Two-helix minibinder against a pentapeptide repeat-containing protein: changes at the interface and their predicted effects

The target is a pentapeptide repeat-containing protein from Alphaproteobacteria, and the sequence shown may be one domain of it.

Target sequence: MADAPAPITRPLNVANDLSVSDIRDVDFSLFDLFAAEMMLGRSLVQGKTITGCRIQGPAVMLASTGVTFSGVNFGDNGGDIRNLILRSEGTKAIGTIPFRDCAFVNCEFYGVGFTGDAAFLEQVRALQTTSLPES

Starting binder, 80 residues: MKKKIVEVTIRLKSPDGKEYVFELSVPFDEDSLNFFLFKMTVVQLARLLKELLENGNPDKAVNLMESFKQYIKDNSELYN

Predicted structure:
């Protein structure tokens, strides 16, 4: 009997500084994480370990090399992770938030879609297959 | 492939009454997923710019917009 990861129950803890490389036990929108990097002159999010965070959309993550998920709840998707997977005609897309070399550990996603190269999308599908709840 | 120029203007007023006008132009394939995703991003950009101005951080709002223009430039090749 496989269950979804336990929900994060701590009170809301809005992030104060999203520019650090080790982000723990805070809550933020995915765009705000990207914006913190853009305020520093960067055009992607890279090199971060994000642990125990609730991450809110609306947004689409463009994942490239080194993006991993462990113990992640992808949120309410109507019971089907495919509702969160978007295909693009390339590896870059205006309107998505690009990530590289980031680990998401024990996080919850709300209203976030995902896209990336074929290897990344296969990883996400494999995670969903082993973690899918009942209908 | 037919491209369209999408022009975006975000007009915001800070609490001290100063007006900020942020503008950009982006070529898109009108019916692509990229155009839909871009519209989502513009909504979030406008929200954050508004919040920064309301919280007294206009320099951060300007820096954010300049970096967003660079992000657009870095990603404007996405179509085919």
């Amino acid at each position: 009997m496989a269950d979804a990861p336990a929900p994060i129950t701590r009170p809301l803890n809005v992030a104060n500084d999203l520019s650090v490389s080790d982000i723990r036990d805070v809550d933020f929108s995915l765009f705000d994480l990207f914006a913190a990097e853009m305020m520093l002159g960067r055009s992607l999010v890279q090199g971060k370990t994000i642990t125990g965070c609730r991450i809110q959309g609306p947004a689409v993550m463009l994942a490239s090399t080194g993006v991993t998920f462990s113990g992640v709840n992808f949120g309410d998707n109507g019971g089907d992770i495919r509702n969160l997977i978007l295909r693009s005609e390339g590896t870059k897309a205006i309107g998505t938030i690009p990530f590289r070399d980031c680990a998401f550990v024990n996080c919850e996603f709300y209203g976030v879609g995902f896209t990336g190269d074929a290897a990344f999308l296969e990883q996400v599908r494999a995670l969903q297959t082993t973690s899918l709840p009942e209908s | 492939m037919k491209k369209k120029i999408v022009e975006v203007t975000i007009r915001l007023k800070s609490p001290d009454g100063k007006e900020y006008v942020f503008e950009l132009s982006v070529p898109f394939d009108e019916d692509s997923l990229n155009f839909f995703l871009f519209k989502m991003t513009v909504v979030q950009l406008a929200r954050l710019l508004k919040e920064l101005l309301e919280n007294g951080n206009p320099d951060k709002a300007v820096n954010l917009m300049e970096s967003f223009k660079q992000y657009i430039k870095d990603n404007s090749e996405l179509y085919n």

Structures and outcomes alike are computed, not measured: each effect reported here rests on how a structure prediction model rated the interface.

The first design changed one residue of the starting binder, which served as the parent: D74->E, in the second helix. The change is computed to be neutral. In the parent, D74 hydrogen-bonded to the target's S43, and E74 made the same bond. Aspartate and glutamate carry the same charge and differ by one methylene group, so the swap probably altered little that mattered here. The parent stayed as it was.

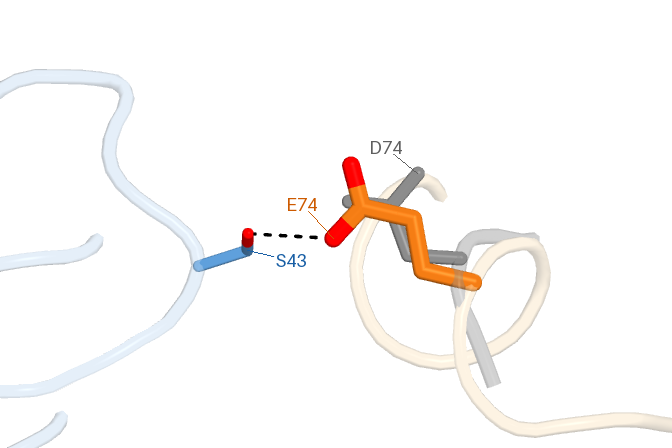
The change D74->E, with the old side chain in gray, the new one in orange and the target's S43 in blue. In every panel, a dashed line is a polar contact in that particular model; the text goes by what most predictions agree on, which may be fewer bonds.

Next came L78->I, close to the end of the second helix. This design is predicted to bind about as tightly as the parent, which was kept. L78 had only grazed the target's S88, and I78 made no lasting contact with the target at all. A side chain with so little to hold on to probably had little to lose when its shape changed.

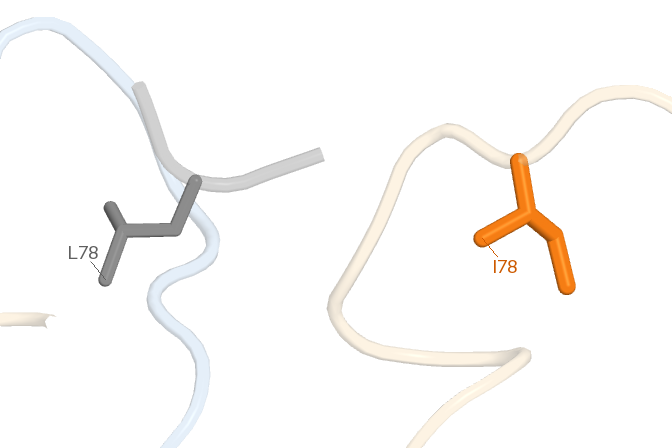
The change L78->I, with the old binder laid onto the new pose; no target residue is close enough to be drawn.

The third design carried L64->R, also in the second helix but facing the target. It is predicted to bind far more weakly than the parent. L64 had rested against A35, M38 and M39 on a helix of the target, a patch made of apolar side chains. The model could not place R64 with any confidence. The likely reason is that a long, positively charged side chain finds no partner for its charge among an alanine and two methionines. The parent was retained.

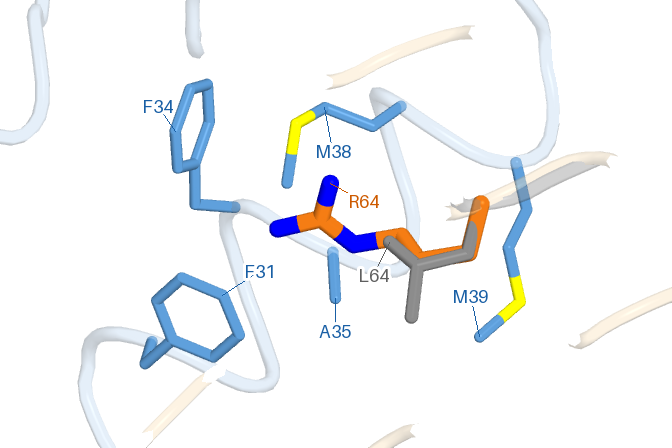
The change L64->R, laid onto the earlier design's pose, with the target's F31, F34, A35, M38 and M39.

Position 78 was then changed again, this time L78->V. The effect is computed to be neutral, as it was with isoleucine. The slight touch on the target's S88 disappeared and nothing steady took its place. Valine is smaller than leucine, but at a site this loosely engaged the lost bulk seems not to have counted. The parent did not change.

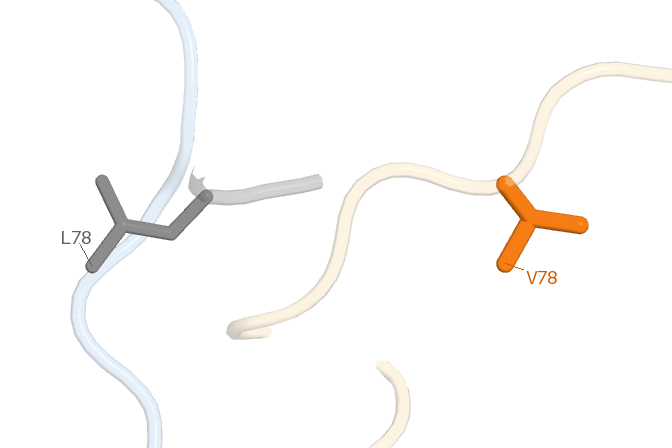
The change L78->V, with the old binder laid onto the new pose; no target residue is close enough to be drawn.

L33->A shortened a side chain near the start of the first helix. The resulting design is predicted to bind about as well as the parent. L33 had leaned on the target's L86, and A33 was too short to keep a steady contact there. Elsewhere, the side chain of D74 gave up its hydrogen bond to the target's S43, while the backbone of D74 gained one to K92. Since losing the leucine cost nothing in the prediction, its contact with L86 was probably a minor one. The parent was kept.

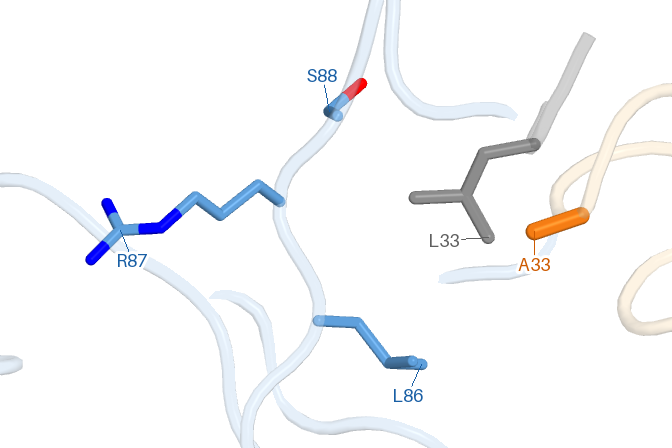
The change L33->A, with the target's L86, R87 and S88.

The next design returned to position 64 with L64->E. The change is computed to be highly unfavorable. Like R64, E64 had no pose the model could trust, and the leucine's contacts with the target's A35, M38 and M39 were gone. Arginine and glutamate carry opposite charges yet fared alike, which suggests that charge of either sign is poorly suited to this apolar patch. The parent remained in place.

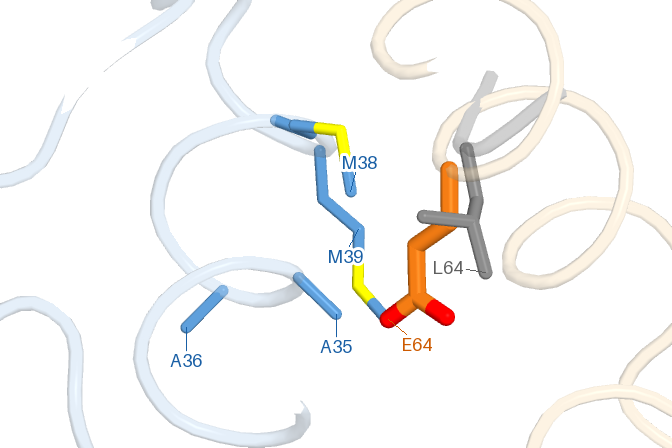
The change L64->E, laid onto the earlier design's pose, with the target's A35, A36, M38 and M39.

At position 78, L78->E replaced the apolar side chain with an acidic one. The design is predicted to bind neither more tightly nor more weakly than the parent. Here a new contact did form, with E78 lying against the target's K92. Opposite charges should attract, but at the end of the helix the gain was evidently too small to show in the prediction. The parent was not replaced.

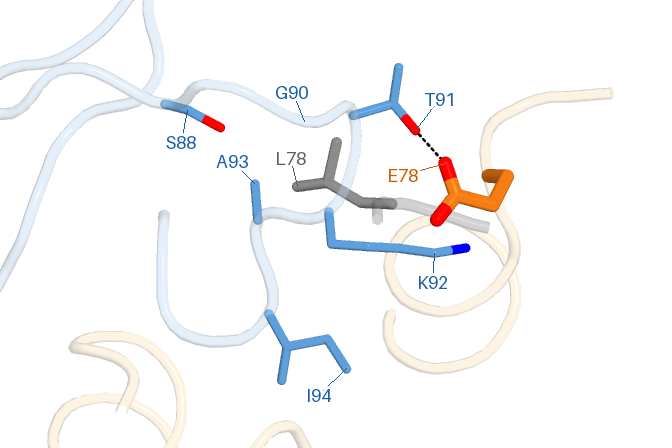
The change L78->E, with the target's S88, G90, T91, K92, A93 and I94.

Two changes were then made together: L37->K in the first helix and I72->L in the second. The pair is predicted to bind more weakly than the parent. L37 had sat against the target's V60 and G95, and I72 against I94; neither replacement could be placed confidently. A lysine's charge has little to recommend it beside V60, which may be part of the reason, but the two changes were never separated, so the loss cannot be assigned to either. The parent was kept.

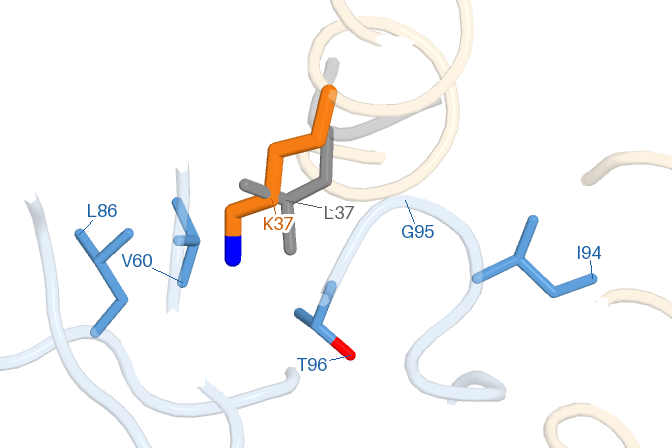
The change L37->K, with the target's V60, L86, I94, G95 and T96.

Q44->E put a negative charge in the middle of the first helix. The change is computed to be neutral. Q44 had lain against the aromatic ring of the target's F31, and E44 did the same. The two side chains are nearly the same size, which probably explains why the contact survived. The parent stood.

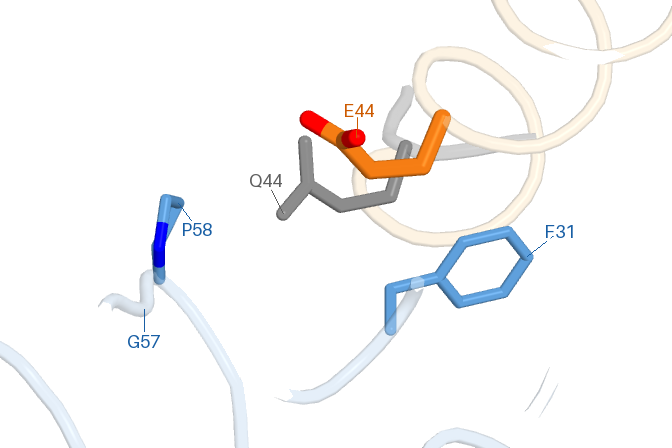
The change Q44->E, with the target's F31, G57 and P58.

The same position was then made apolar with Q44->L. This design is predicted to bind more weakly than the parent. Leucine might have been expected to suit F31, yet L44 had no reliable pose and the glutamine's contact with that ring was lost. The contacts do not say why. One inference is that this site favors a polar side chain, since glutamate had been tolerated. The parent was unchanged.

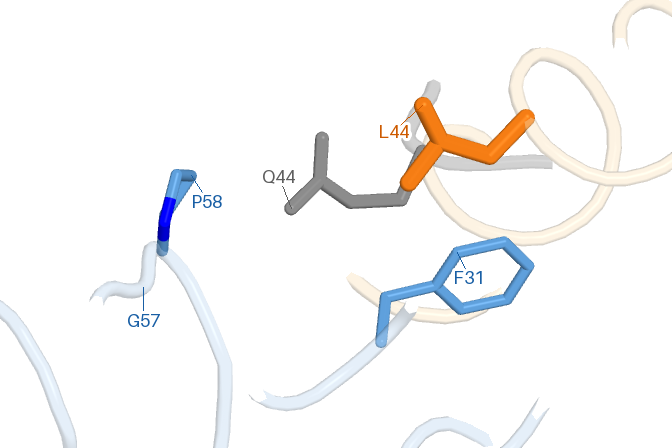
The change Q44->L, with the target's F31, G57 and P58.

S67->N enlarged a small polar residue in the second helix. The design is predicted to bind about as tightly as the parent. The side chain of S67 had hydrogen-bonded to the backbone of the target's M38 and also rested against that residue, and N67 kept both contacts. Both residues are polar and uncharged, so a similar result is unsurprising. The parent was carried on.

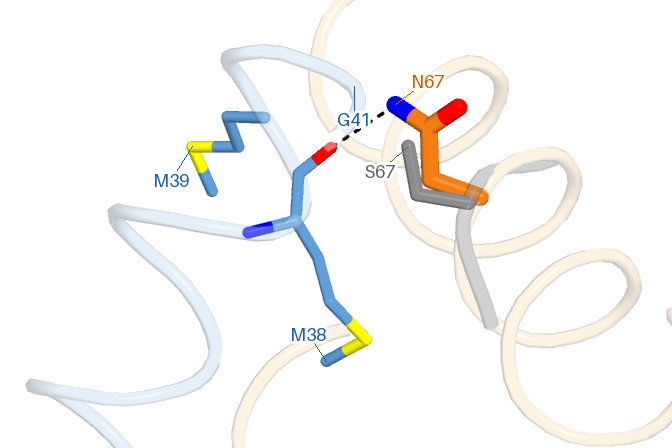
The change S67->N, with the target's M38, M39 and G41.

S67->A removed the hydroxyl group at that same position. The change is computed to be highly favorable. The hydrogen bond to the backbone of M38 was lost, and A67 instead lay against both M38 and M39 of the target. A small apolar side chain probably suits these two methionines better than a polar one, even at the price of a hydrogen bond. The surroundings shifted as well: L48 gained contact with the target's D32 and Y71 with M38, while L52 lost M39, L64 lost M38, and Y71 lost a hydrogen bond to the backbone of T96. One new neighbor was less welcome, as E51 came close to D32, which has the same charge. This design became the parent, and S67->A was carried forward.

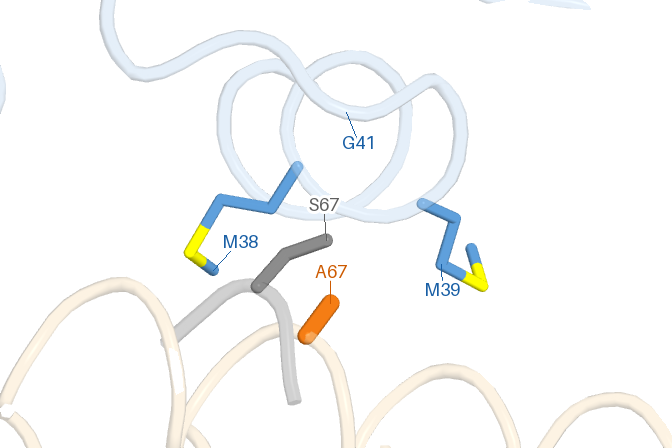
The change S67->A, with the target's M38, M39 and G41.

On that new parent, D29->K in the loop before the first helix was combined with N75->Q in the second helix. The pair is predicted to bind more tightly. Residue 29 made no steady contact with the target before or after. N75 had rested against the target's I94; Q75 kept that contact and added hydrogen bonds from its side chain to the backbone of G95 and T96 and to T96 itself. The extra length of glutamine is a plausible reason, though the two changes were not tested apart and the lysine's share is unknown. Around them, F38 and the target's I94 formed a backbone-to-backbone hydrogen bond, T41 came to rest on G95, and N63 bonded to the backbone of M39, while L37 lost its contact with G95 and F68 its contact with M38. Both changes were carried forward in the new parent.

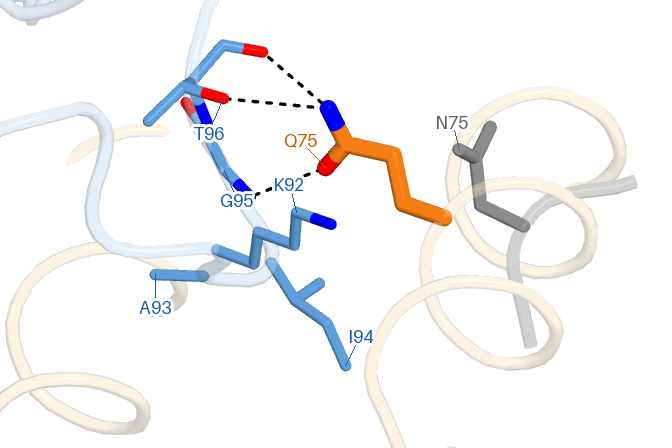
The change N75->Q, with the target's K92, A93, I94, G95 and T96.

The following design paired two changes in the first helix, F38->H and Q44->F. It is predicted to bind far more weakly than the parent. F38 had shared a backbone-to-backbone hydrogen bond with the target's I94, and Q44 had lain against F31 and P58. Neither H38 nor F44 could be placed with confidence. The poor showing of F44 echoes that of L44, which again hints that position 44 does not welcome an apolar side chain, but the histidine may be as much to blame. The parent was kept.

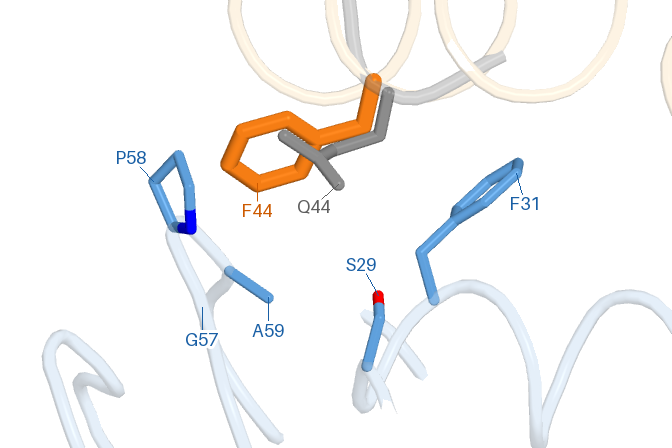
The change Q44->F, laid onto the earlier design's pose, with the target's S29, F31, G57, P58 and A59.

L64->G stripped position 64 of its side chain. The change is computed to be highly unfavorable. L64 had been in contact with the target's A35 and M39, and G64 did no more than graze M38. Some contacts appeared elsewhere, including L33 on L86 and Q75 on A93, while others went, among them the backbone bond between F38 and I94. Glycine has nothing with which to fill the space left by leucine, which is the likely reason for the drop. The parent was retained.

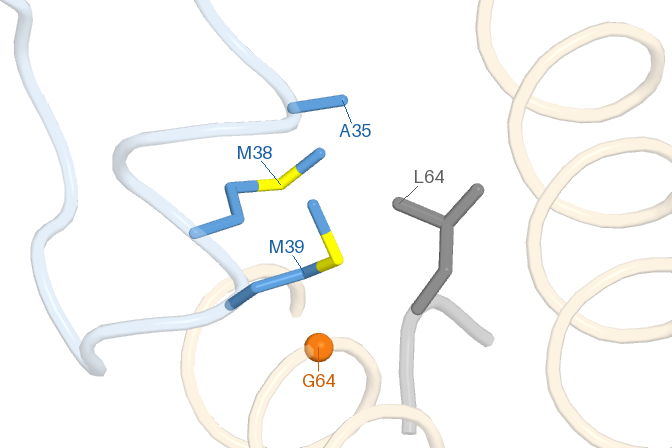
The change L64->G, with the target's A35, M38 and M39.

N34->S and L37->S were made together on the first helix. The pair is computed to be neutral. S34 kept the hydrogen bond from its side chain to the backbone of the target's I94, exchanging contact with A93 for contact with I94. L37 had made only light contact in the parent, whereas S37 rested on V60 and G95 and hydrogen-bonded to the backbone of I94. Against this, T41 lost its bond to the backbone of G95 and N63 its contact with M39. Gains and losses may simply have balanced. The parent did not change.

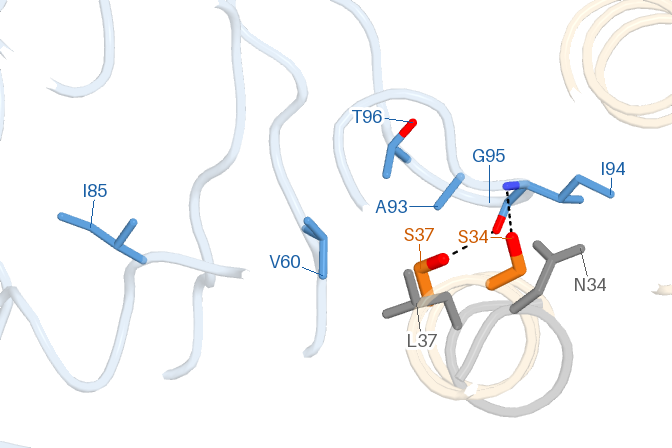
The changes L37->S and N34->S, with the target's V60, I85, A93, I94, G95 and T96.

E30->K, in the loop before the first helix, was joined by I72->V in the second. This design is predicted to bind more weakly than the parent. Residue 30 made no steady contact with the target in either form. I72 had rested on the target's I94, and V72 only brushed it. Valine's smaller size may account for that weaker contact, but with two changes together the cause stays open. N34 also lost A93, and F38 its backbone bond to I94. The parent was kept.

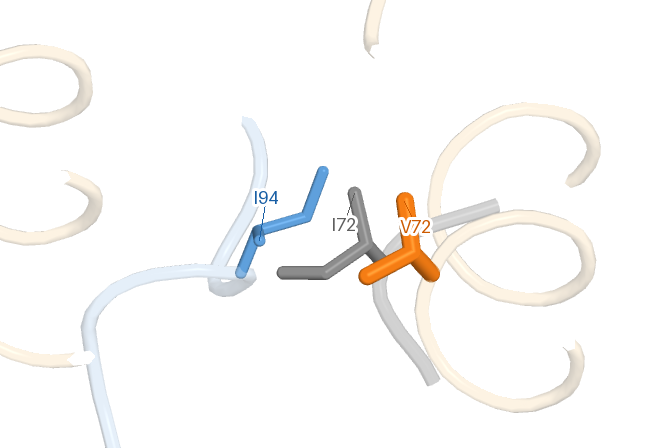
The change I72->V, with the target's I94.

L64->M exchanged one apolar side chain for another. The design is predicted to bind far more weakly than the parent. M64 touched the target's A35, M38 and M39, one residue more than the leucine had, so the contacts at the site do not explain the result. Other contacts were lost: Q44 with P58, L48 with D32, and the hydrogen bond from N63 to the backbone of M39. Methionine is longer and more flexible than leucine, and perhaps fits less well here. The parent was again retained.

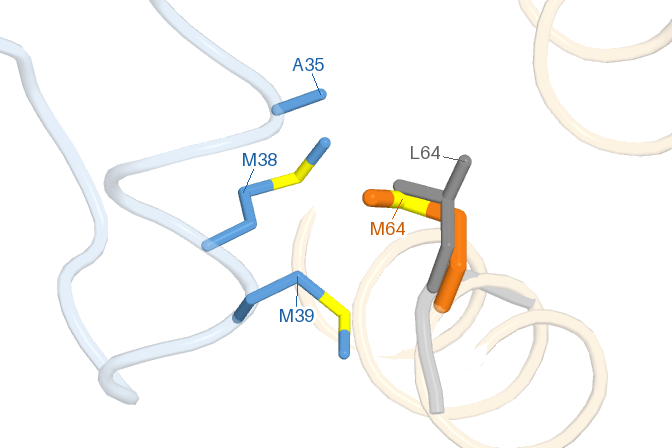
The change L64->M, with the target's A35, M38 and M39.

The best design overall is therefore the starting binder with D29->K, S67->A and N75->Q, and it is predicted to bind far more tightly than the starting binder did.

Best design: MKKKIVEVTIRLKSPDGKEYVFELSVPFKEDSLNFFLFKMTVVQLARLLKELLENGNPDKAVNLMEAFKQYIKDQSELYN

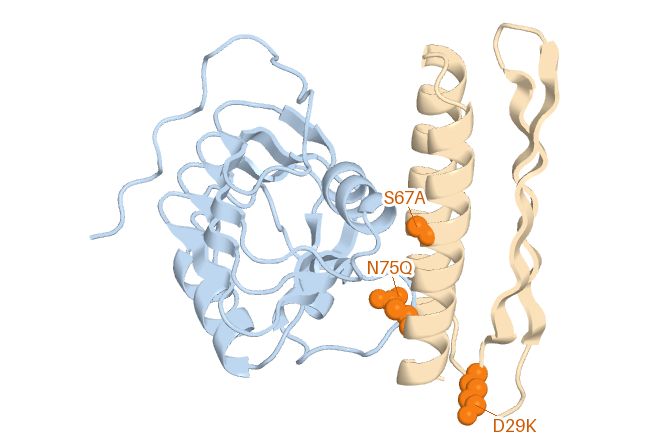
The whole complex of the best design, with the target in pale blue, the binder in pale orange and the side chains that differ from the start as orange spheres.

What this target wants from a binder, as far as the predictions go, is a close apolar fit on one side and well-placed polar groups on the other. The apolar side is the target's helix around A35, M38 and M39. There the predictions favor leucine at binder position 64 above all: arginine, glutamate, glycine and even methionine were each computed to be far worse. Beside it, position 67 favors a small apolar residue, with alanine well ahead of serine or asparagine. Charge should be kept out of position 64, and a hydrogen bond at position 67 appears to be worth less than a good fit against the methionines.

The other side is the target's loop from K92 to T96, where exposed backbone can be hydrogen-bonded. Glutamine at position 75 reaches G95 and T96 while still touching I94, and is probably a good choice, although it was only tested alongside D29->K. Isoleucine at position 72 is best left alone for now, since both designs that replaced it were predicted to be weaker, each with a second change present. Position 37 can probably be a small polar residue, as the serine pair was neutral; lysine there is doubtful but was not tested alone.

Near the target's F31 and P58, position 44 favors glutamine or glutamate. Leucine was predicted to be weaker, and phenylalanine appeared only in a much weaker pair. Positions 33, 74 and 78 tolerated every change tried, so they offer room for other needs. Two features near the target's D32 were never varied: the salt bridge from R47, which is sensible to keep, and the nearby E51, whose like charge makes it a reasonable place to try a neutral or basic residue.